Target, the bacterial hydrogenase maturation factor HypA: MHEFSLAVNIFDIVLETVQKEKINRVYTINLDVGKLMAVVPESLIFGFEAVSKGTLLENTRLEINEIPVTVRCKKCGTESEIDEFIFMCPKCNGIDLEMLSGQDMQIVSLEVEKNGNYNA

Starting design, an 89-residue minibinder: VRKRELLERLERLNRVYRRVFRAAMRLYRKYLKRGDVSRFLREFEREIRRILREAGLDPDSPEGRSFIREQIRRYERMFRANLRVLRRQ

The predicted pose of the binder on its target:
Amino acid sequence: MHEFSLAVNIFDIVLETVQKEKINRVYTINLDVGKLMAVVPESLIFGFEAVSKGTLLENTRLEINEIPVTVRCKKCGTESEIDEFIFMCPKCNGIDLEMLSGQDMQIVSLEVEKNGNYNA
Amino acid sequence: VRKRELLERLERLNRVYRRVFRAAMRLYRKYLKRGDVSRFLREFEREIRRILREAGLDPDSPEGRSFIREQIRRYERMFRANLRVLRRQ
């Protein structure tokens, strides 16, 4: 999937949620993005800006938290954080690894202002 | 489009990435010690195409071709990096 396609998916999900919940404004979309998805954050942000222009979500910030790749070695049982390019157990050099994190994208939360007129 | 349908789209996306990773790791384990980058990449591209089709996606669309290109680039880089580490041992 291209970053633009990801941006469209995020936009559609958030826009539908905002409309259902009668949310007046979204300041931030908090995303967890697994490093294995190989998403370039700047490209995803650019794609979202393009999709959201002229909509309720214009000027909404994407906050992208890259989630590290963590694995368990099937040979020795060591759990470790690994570089997304070096796939060997750091203890025993085994190459048969079980993925624990770093492969998914999630919309974690929205920072919003609900419909209503109040100022502090 | 209902919220459940949109969440299902995201879950389908996550599933595609997981399946691509598992295919890459299977082929990486198969070919790393031989150093056969060409067979790794050829078989990996075949697997990505299969995974996309099974997910209802067209591997020959502009989006499908872009996805394949990015996965190939990423996992070729991974394979070559690990081959260099292996050869230093």

The site on HypA ran from its N-terminal helix (Leu6, Ile13), across a strand (Asp104, Met105) and the Leu36–Met37 pair, to a loop bearing Phe85, Phe87 and Ile95. The binder covered it with helices 1 and 3. All structures and effects described here came from a structure prediction model, and binding was never measured. Each mutant was made from and compared with the current lead, initially the starting design.

## Mutant 1

Glutamine in place of Phe21 (helix 1) and lysine in place of Arg77 (helix 3) left predicted stability about the same, and neither was kept. Gln21 retained target Leu36 but lost Phe87 and Met99, while Lys77 still lay against target Phe85. A new contact between binder Tyr17 and target Leu6 may have compensated.

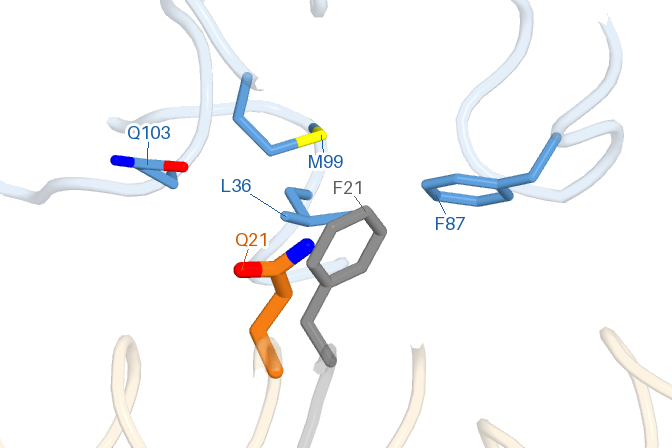
Glutamine (orange) in place of Phe21 (gray), with target Leu36, Phe87 and Met99 in blue. Dashes in these pictures mark polar contacts in a single prediction; only those that persist from model to model count as bonds in the text.

## Mutant 2

Tryptophan in place of Arg29 (helix 1) and arginine in place of Met78 (helix 3) were predicted to destabilize the complex. The uncharged Trp29 still touched target Ile95 and Asp96 but gave up the Asp96 salt bridge. Arg78 added hydrogen bonds to the target backbone at Leu36 and Glu84, yet binder Tyr28 lost its bond to target Phe87, and binder Tyr28 and Leu32 both left target Ile95.

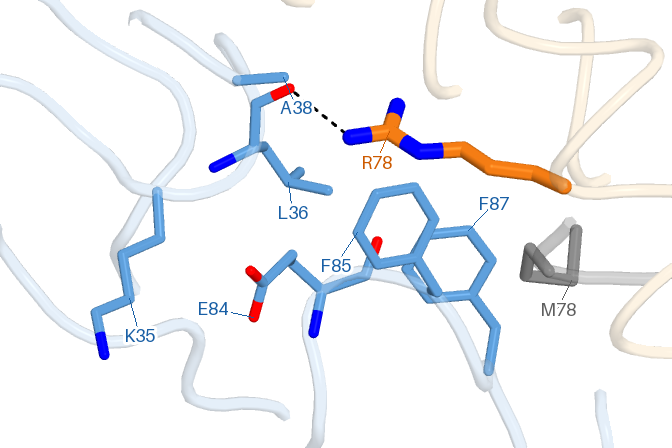
Arginine in place of Met78, with target Leu36, Glu84, Phe85 and Phe87.

## Mutant 3

With lysine in place of Arg2 (N-terminal loop) and histidine in place of Arg29, the complex was predicted to be less stable. Lys2 only grazed target Glu21. His29 hydrogen-bonded to the backbone of target Ile95 but lost Asp96, probably because histidine is shorter and mostly neutral.

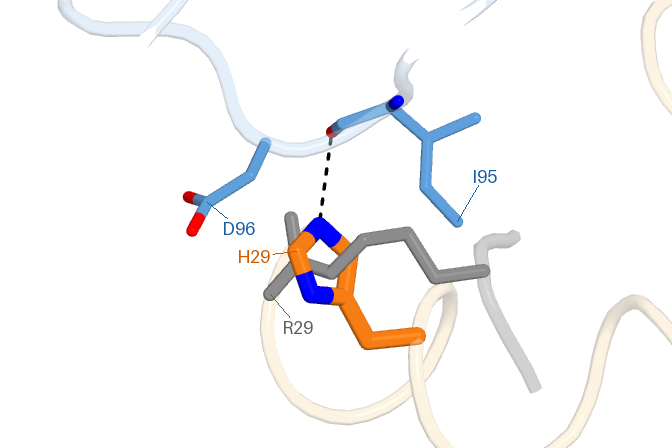
Histidine in place of Arg29, with target Ile95 and Asp96.

## Mutant 4

Threonine in place of Val1 and glutamate in place of Asn14 (helix 1) were predicted to be destabilizing. Position 1 had no lasting contact either way. Glu14 preserved the hydrogen bond to the backbone of target Met105 but no longer rested against Asp104, suggesting repulsion between the two carboxylates.

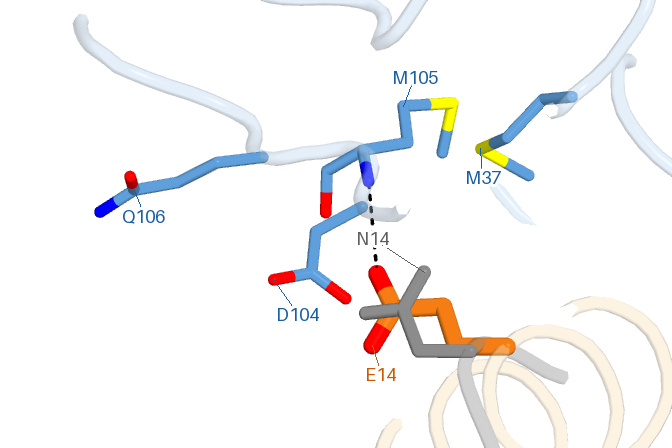
Glutamate in place of Asn14, with target Asp104 and Met105.

## Mutant 5

Leucine in place of Arg9 and lysine in place of Leu10, both in helix 1, were predicted to destabilize the complex severely. Arg9 had made no steady contact, whereas Leu10 had nestled against target Ile13 and Met105. A charge on that hydrophobic patch was a plausible cause, but the mutant could not be placed reliably enough to read its contacts.

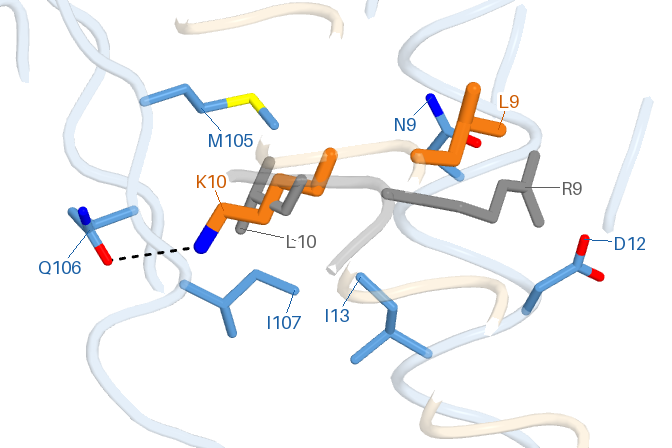
Leucine in place of Arg9 and lysine in place of Leu10, with target Asp12, Ile13 and Met105.

## Mutant 6

Predicted stability fell with methionine in place of Leu13 and glutamate in place of Arg18, both in helix 1. Met13 kept target Leu6 and exchanged Met1 for Asn9. Arg18 had touched target Gln103 and formed a salt bridge with Asp104; Glu18 did neither, as expected of a charge reversal beside an acid.

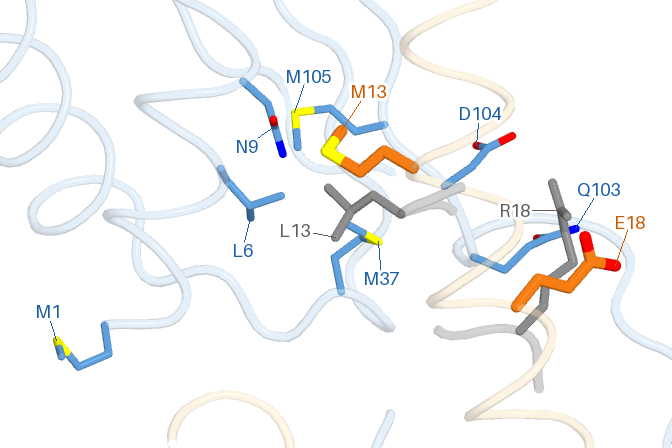
Methionine in place of Leu13 and glutamate in place of Arg18, with target Leu6, Asn9 and Asp104.

## Mutant 7

Leucine in place of Glu5 and serine in place of Leu7 were predicted to stabilize the complex, and this mutant became the current lead. Neither loop position had engaged HypA steadily before. Now Leu5 lay against target Thr17 and Ile107, and Ser7 against target Ile13. The pair probably helped by extending the interface over a largely nonpolar surface.

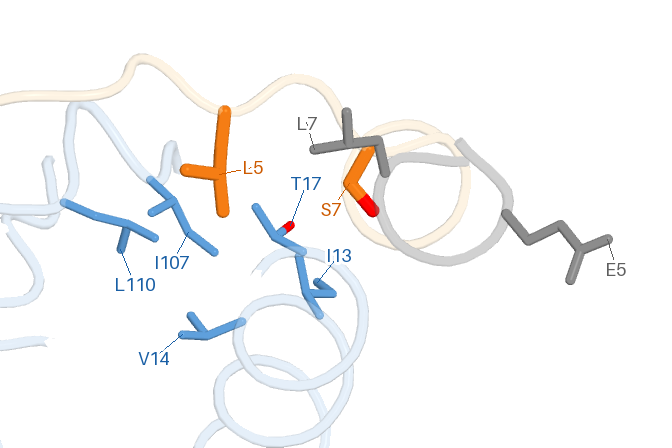
Leucine in place of Glu5 and serine in place of Leu7, with target Ile13, Thr17 and Ile107, the old binder overlaid on the new pose.

## Mutant 8

Glycine in place of Arg4 (loop) and aspartate in place of Glu70 (helix 3) made little predicted difference and were not retained. Gly4 lost only a glancing contact with target Val108. Asp70 stayed against target His2 and added a hydrogen bond to its backbone, without evident net benefit.

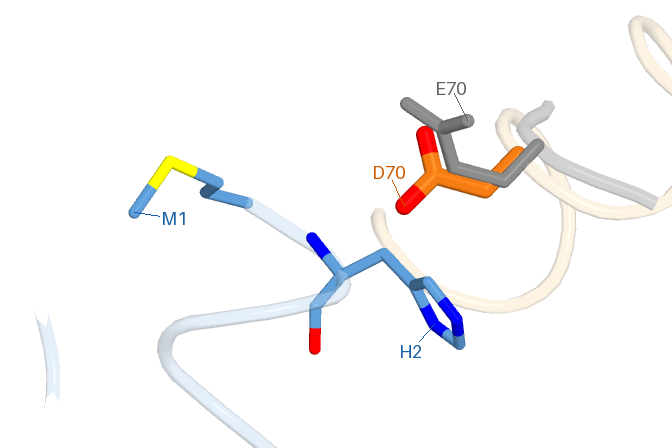
Aspartate in place of Glu70, with target Met1 and His2.

## Mutant 9

Aspartate in place of Lys3 (loop) and alanine in place of Leu32 (helix 1) were predicted to destabilize the complex. Position 3 brushed target Val108 before and after. Ala32, apparently too short, lost target Ile95, and nearby binder Tyr28 lost its packing and hydrogen bond with target Phe87.

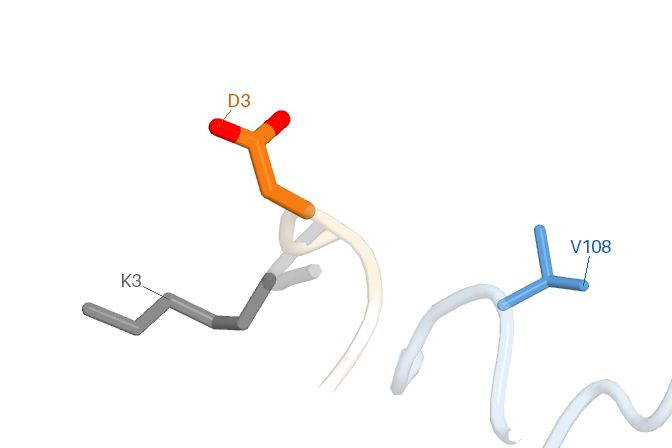
Aspartate in place of Lys3, with target Val108, the old binder overlaid on the new pose.

## Mutant 10

In helix 3, histidine in place of Asn82 and leucine in place of Val85 lowered predicted stability. Asn82 had hydrogen-bonded to the target backbone at both Phe85 and Phe87, a role suited to an amide; His82 kept only the second bond. Leu85 reached target Ile86 as well as Met88, but binder Tyr28 lost target Phe87 and Ile95, perhaps through crowding.

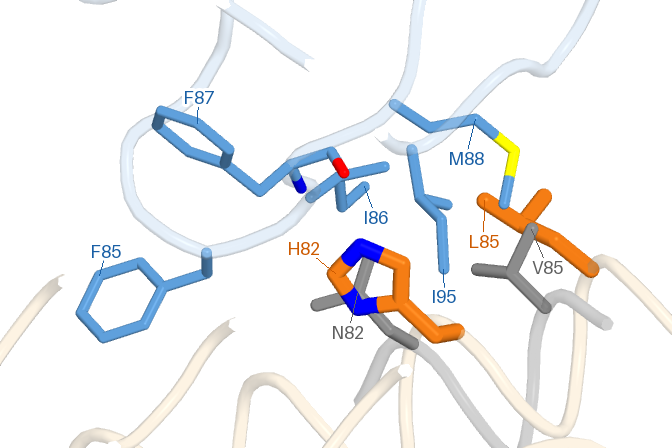
Histidine in place of Asn82 and leucine in place of Val85, with target Phe85 through Met88.

## Mutant 11

Destabilization was predicted for leucine in place of Arg9 with phenylalanine in place of Ser66 (helix 3). In the current lead, Arg9 formed a salt bridge with target Asp12 and touched Ile13, whereas Leu9 met only target Asn9. Phe66 gained packing against target Met1 and His2. The milder outcome than in mutant 5 hinted that Lys10 had mattered there, though the leads differed.

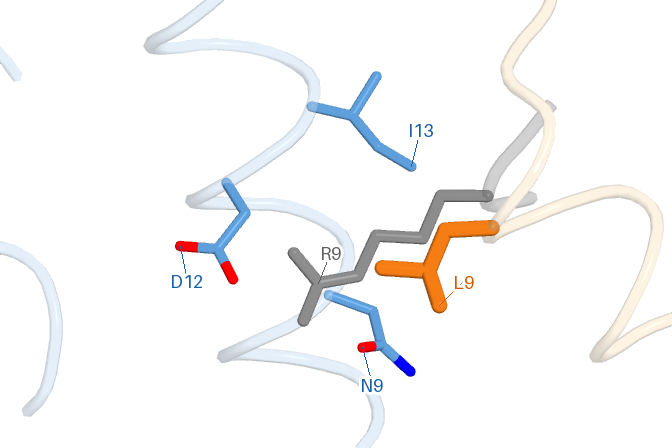
Leucine in place of Arg9, with target Asn9, Asp12 and Ile13.

## Mutant 12

Lysine in place of both Arg2 and Arg29 was predicted to be roughly neutral, so the current lead stood. Lys2 stayed beside target Ser109 without arginine's hydrogen bond. Unlike tryptophan and histidine, Lys29 preserved the salt bridge to target Asp96, suggesting that positive charge was what this position needed.

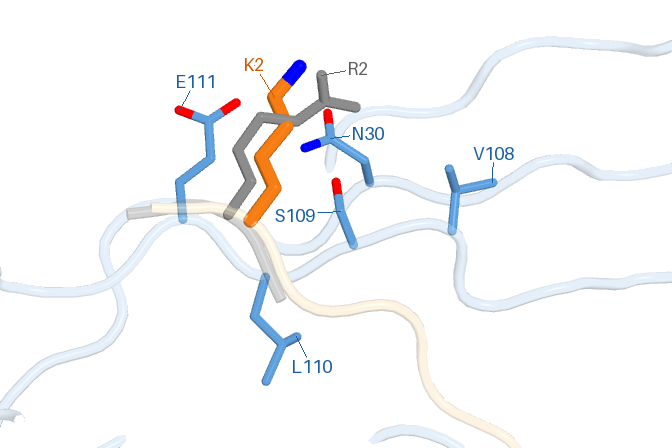
Lysine in place of Arg2, with target Val108, Ser109 and Leu110.

## Mutant 13

Lysine in place of Arg9 and phenylalanine in place of Met78 were predicted to destabilize the complex. Lys9 kept the salt bridge to target Asp12, and Phe78 still met target Phe85 and Phe87. Apart from binder Tyr28 losing target Ile95, the contacts offered little explanation.

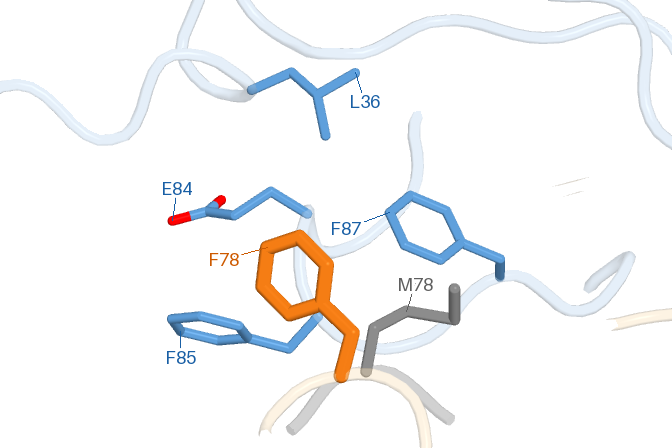
Phenylalanine in place of Met78, with target Phe85 and Phe87.

## Mutant 14

Predicted stability hardly moved with tyrosine in place of Val1 and valine in place of Leu86 (helix 3), and neither was adopted. Tyr1 found new contacts with target Ile23 and Val112, while the shorter Val86 nearly lost target Met88. These effects may have cancelled, or both may have been minor.

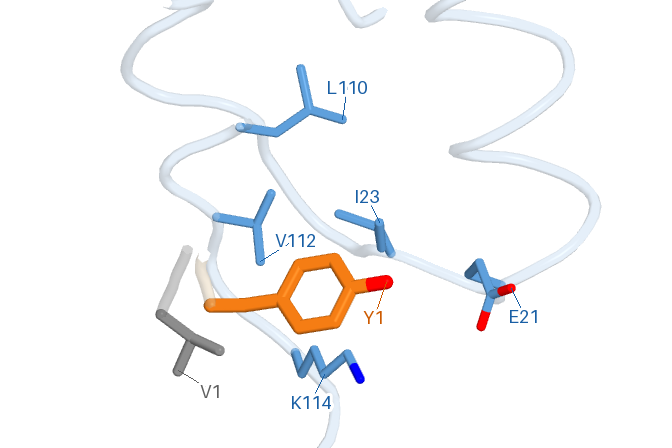
Tyrosine in place of Val1, with target Ile23 and Val112.

## Mutant 15

Glutamine in place of Arg4 and lysine in place of Arg29 were predicted to leave stability essentially unchanged and were not carried forward. Gln4 made fuller contact with target Val108. Lys29 again matched arginine's packing against target Ile95 and its salt bridge with Asp96.

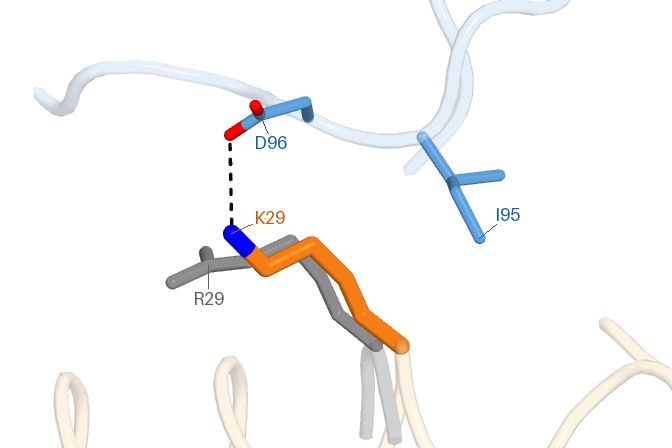
Lysine in place of Arg29, with target Ile95 and Asp96.

## Mutant 16

Arginine in place of Gln71 and phenylalanine in place of Arg74, both in helix 3, were predicted to stabilize the complex greatly, giving a new current lead. Gln71 had lacked a steady partner, while Arg74 had hydrogen-bonded to the target backbone at Leu36 and Glu84. Now Arg71 bonded to the backbone of target Leu36 and Met37, and Phe74 sat among target Leu36, Ala38, Glu84 and Phe85. The pair seemed to add aromatic packing while preserving a polar anchor, though neither replacement was tested alone.

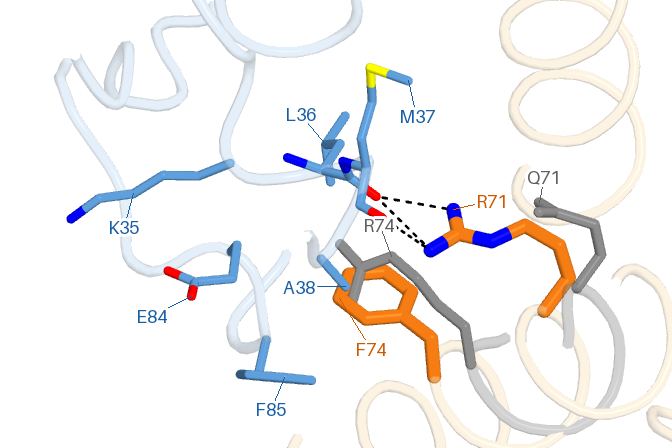
Arginine in place of Gln71 and phenylalanine in place of Arg74, with target Leu36, Met37, Ala38, Glu84 and Phe85.

## Mutant 17

Proline in place of Arg2 and glycine in place of Arg4 had no clear predicted effect and were not kept. Pro2 skimmed target Glu21 and Tyr118, and Gly4 lost faint contacts with target Gln106 to Val108. Binder Leu5 also left target Thr17, Ile107 and Leu110, while binder Val1 took up Thr17, so Leu5's packing did not appear indispensable here.

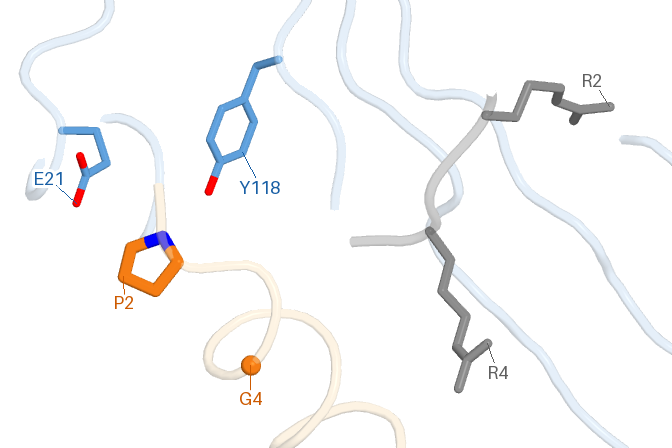
Proline in place of Arg2 and glycine in place of Arg4, with target Glu21 and Tyr118, the old binder overlaid on the new pose.

## The final design

Mutant 16 was the best overall. It carried Leu5, Ser7, Arg71 and Phe74, and its complex was predicted to be far more stable than the starting one.

Final sequence: VRKRLLSERLERLNRVYRRVFRAAMRLYRKYLKRGDVSRFLREFEREIRRILREAGLDPDSPEGRSFIRERIRFYERMFRANLRVLRRQ

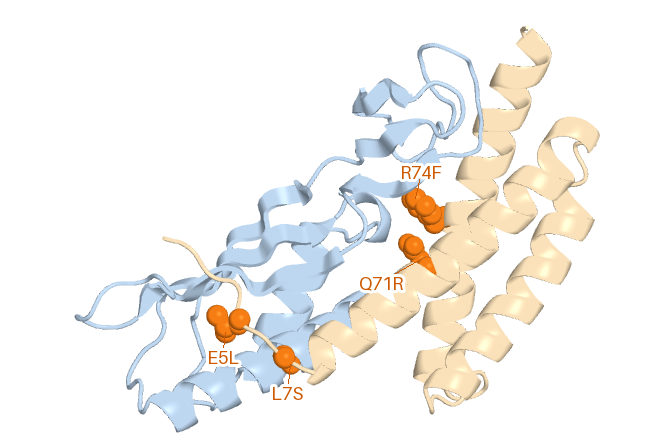
The final complex, with HypA pale blue, the binder pale orange and the replaced side chains as orange spheres.

## What HypA wanted from a binder

Along binder helix 1, the predictions favored positive charges at 9, 18 and 29, facing target Asp12, Asp104 and Asp96, with leucines at 10 and 32 and a neutral amide at 14. On helix 3, they favored Arg71 and Asn82 for bonding to the target backbone, and aromatic Phe74 and flexible Met78 for packing against target Phe85. Leu5 with Ser7 suited the binder's N-terminal loop, while positions 1, 2 and 4 were tolerant.

Because replacements came in pairs, these individual preferences remained inferences. The predictions argued against acids facing target Asp104, lysine at binder position 10, and loss of the charge at 29. They also disfavored changes that loosened binder Tyr28 from target Phe87 or Ile95.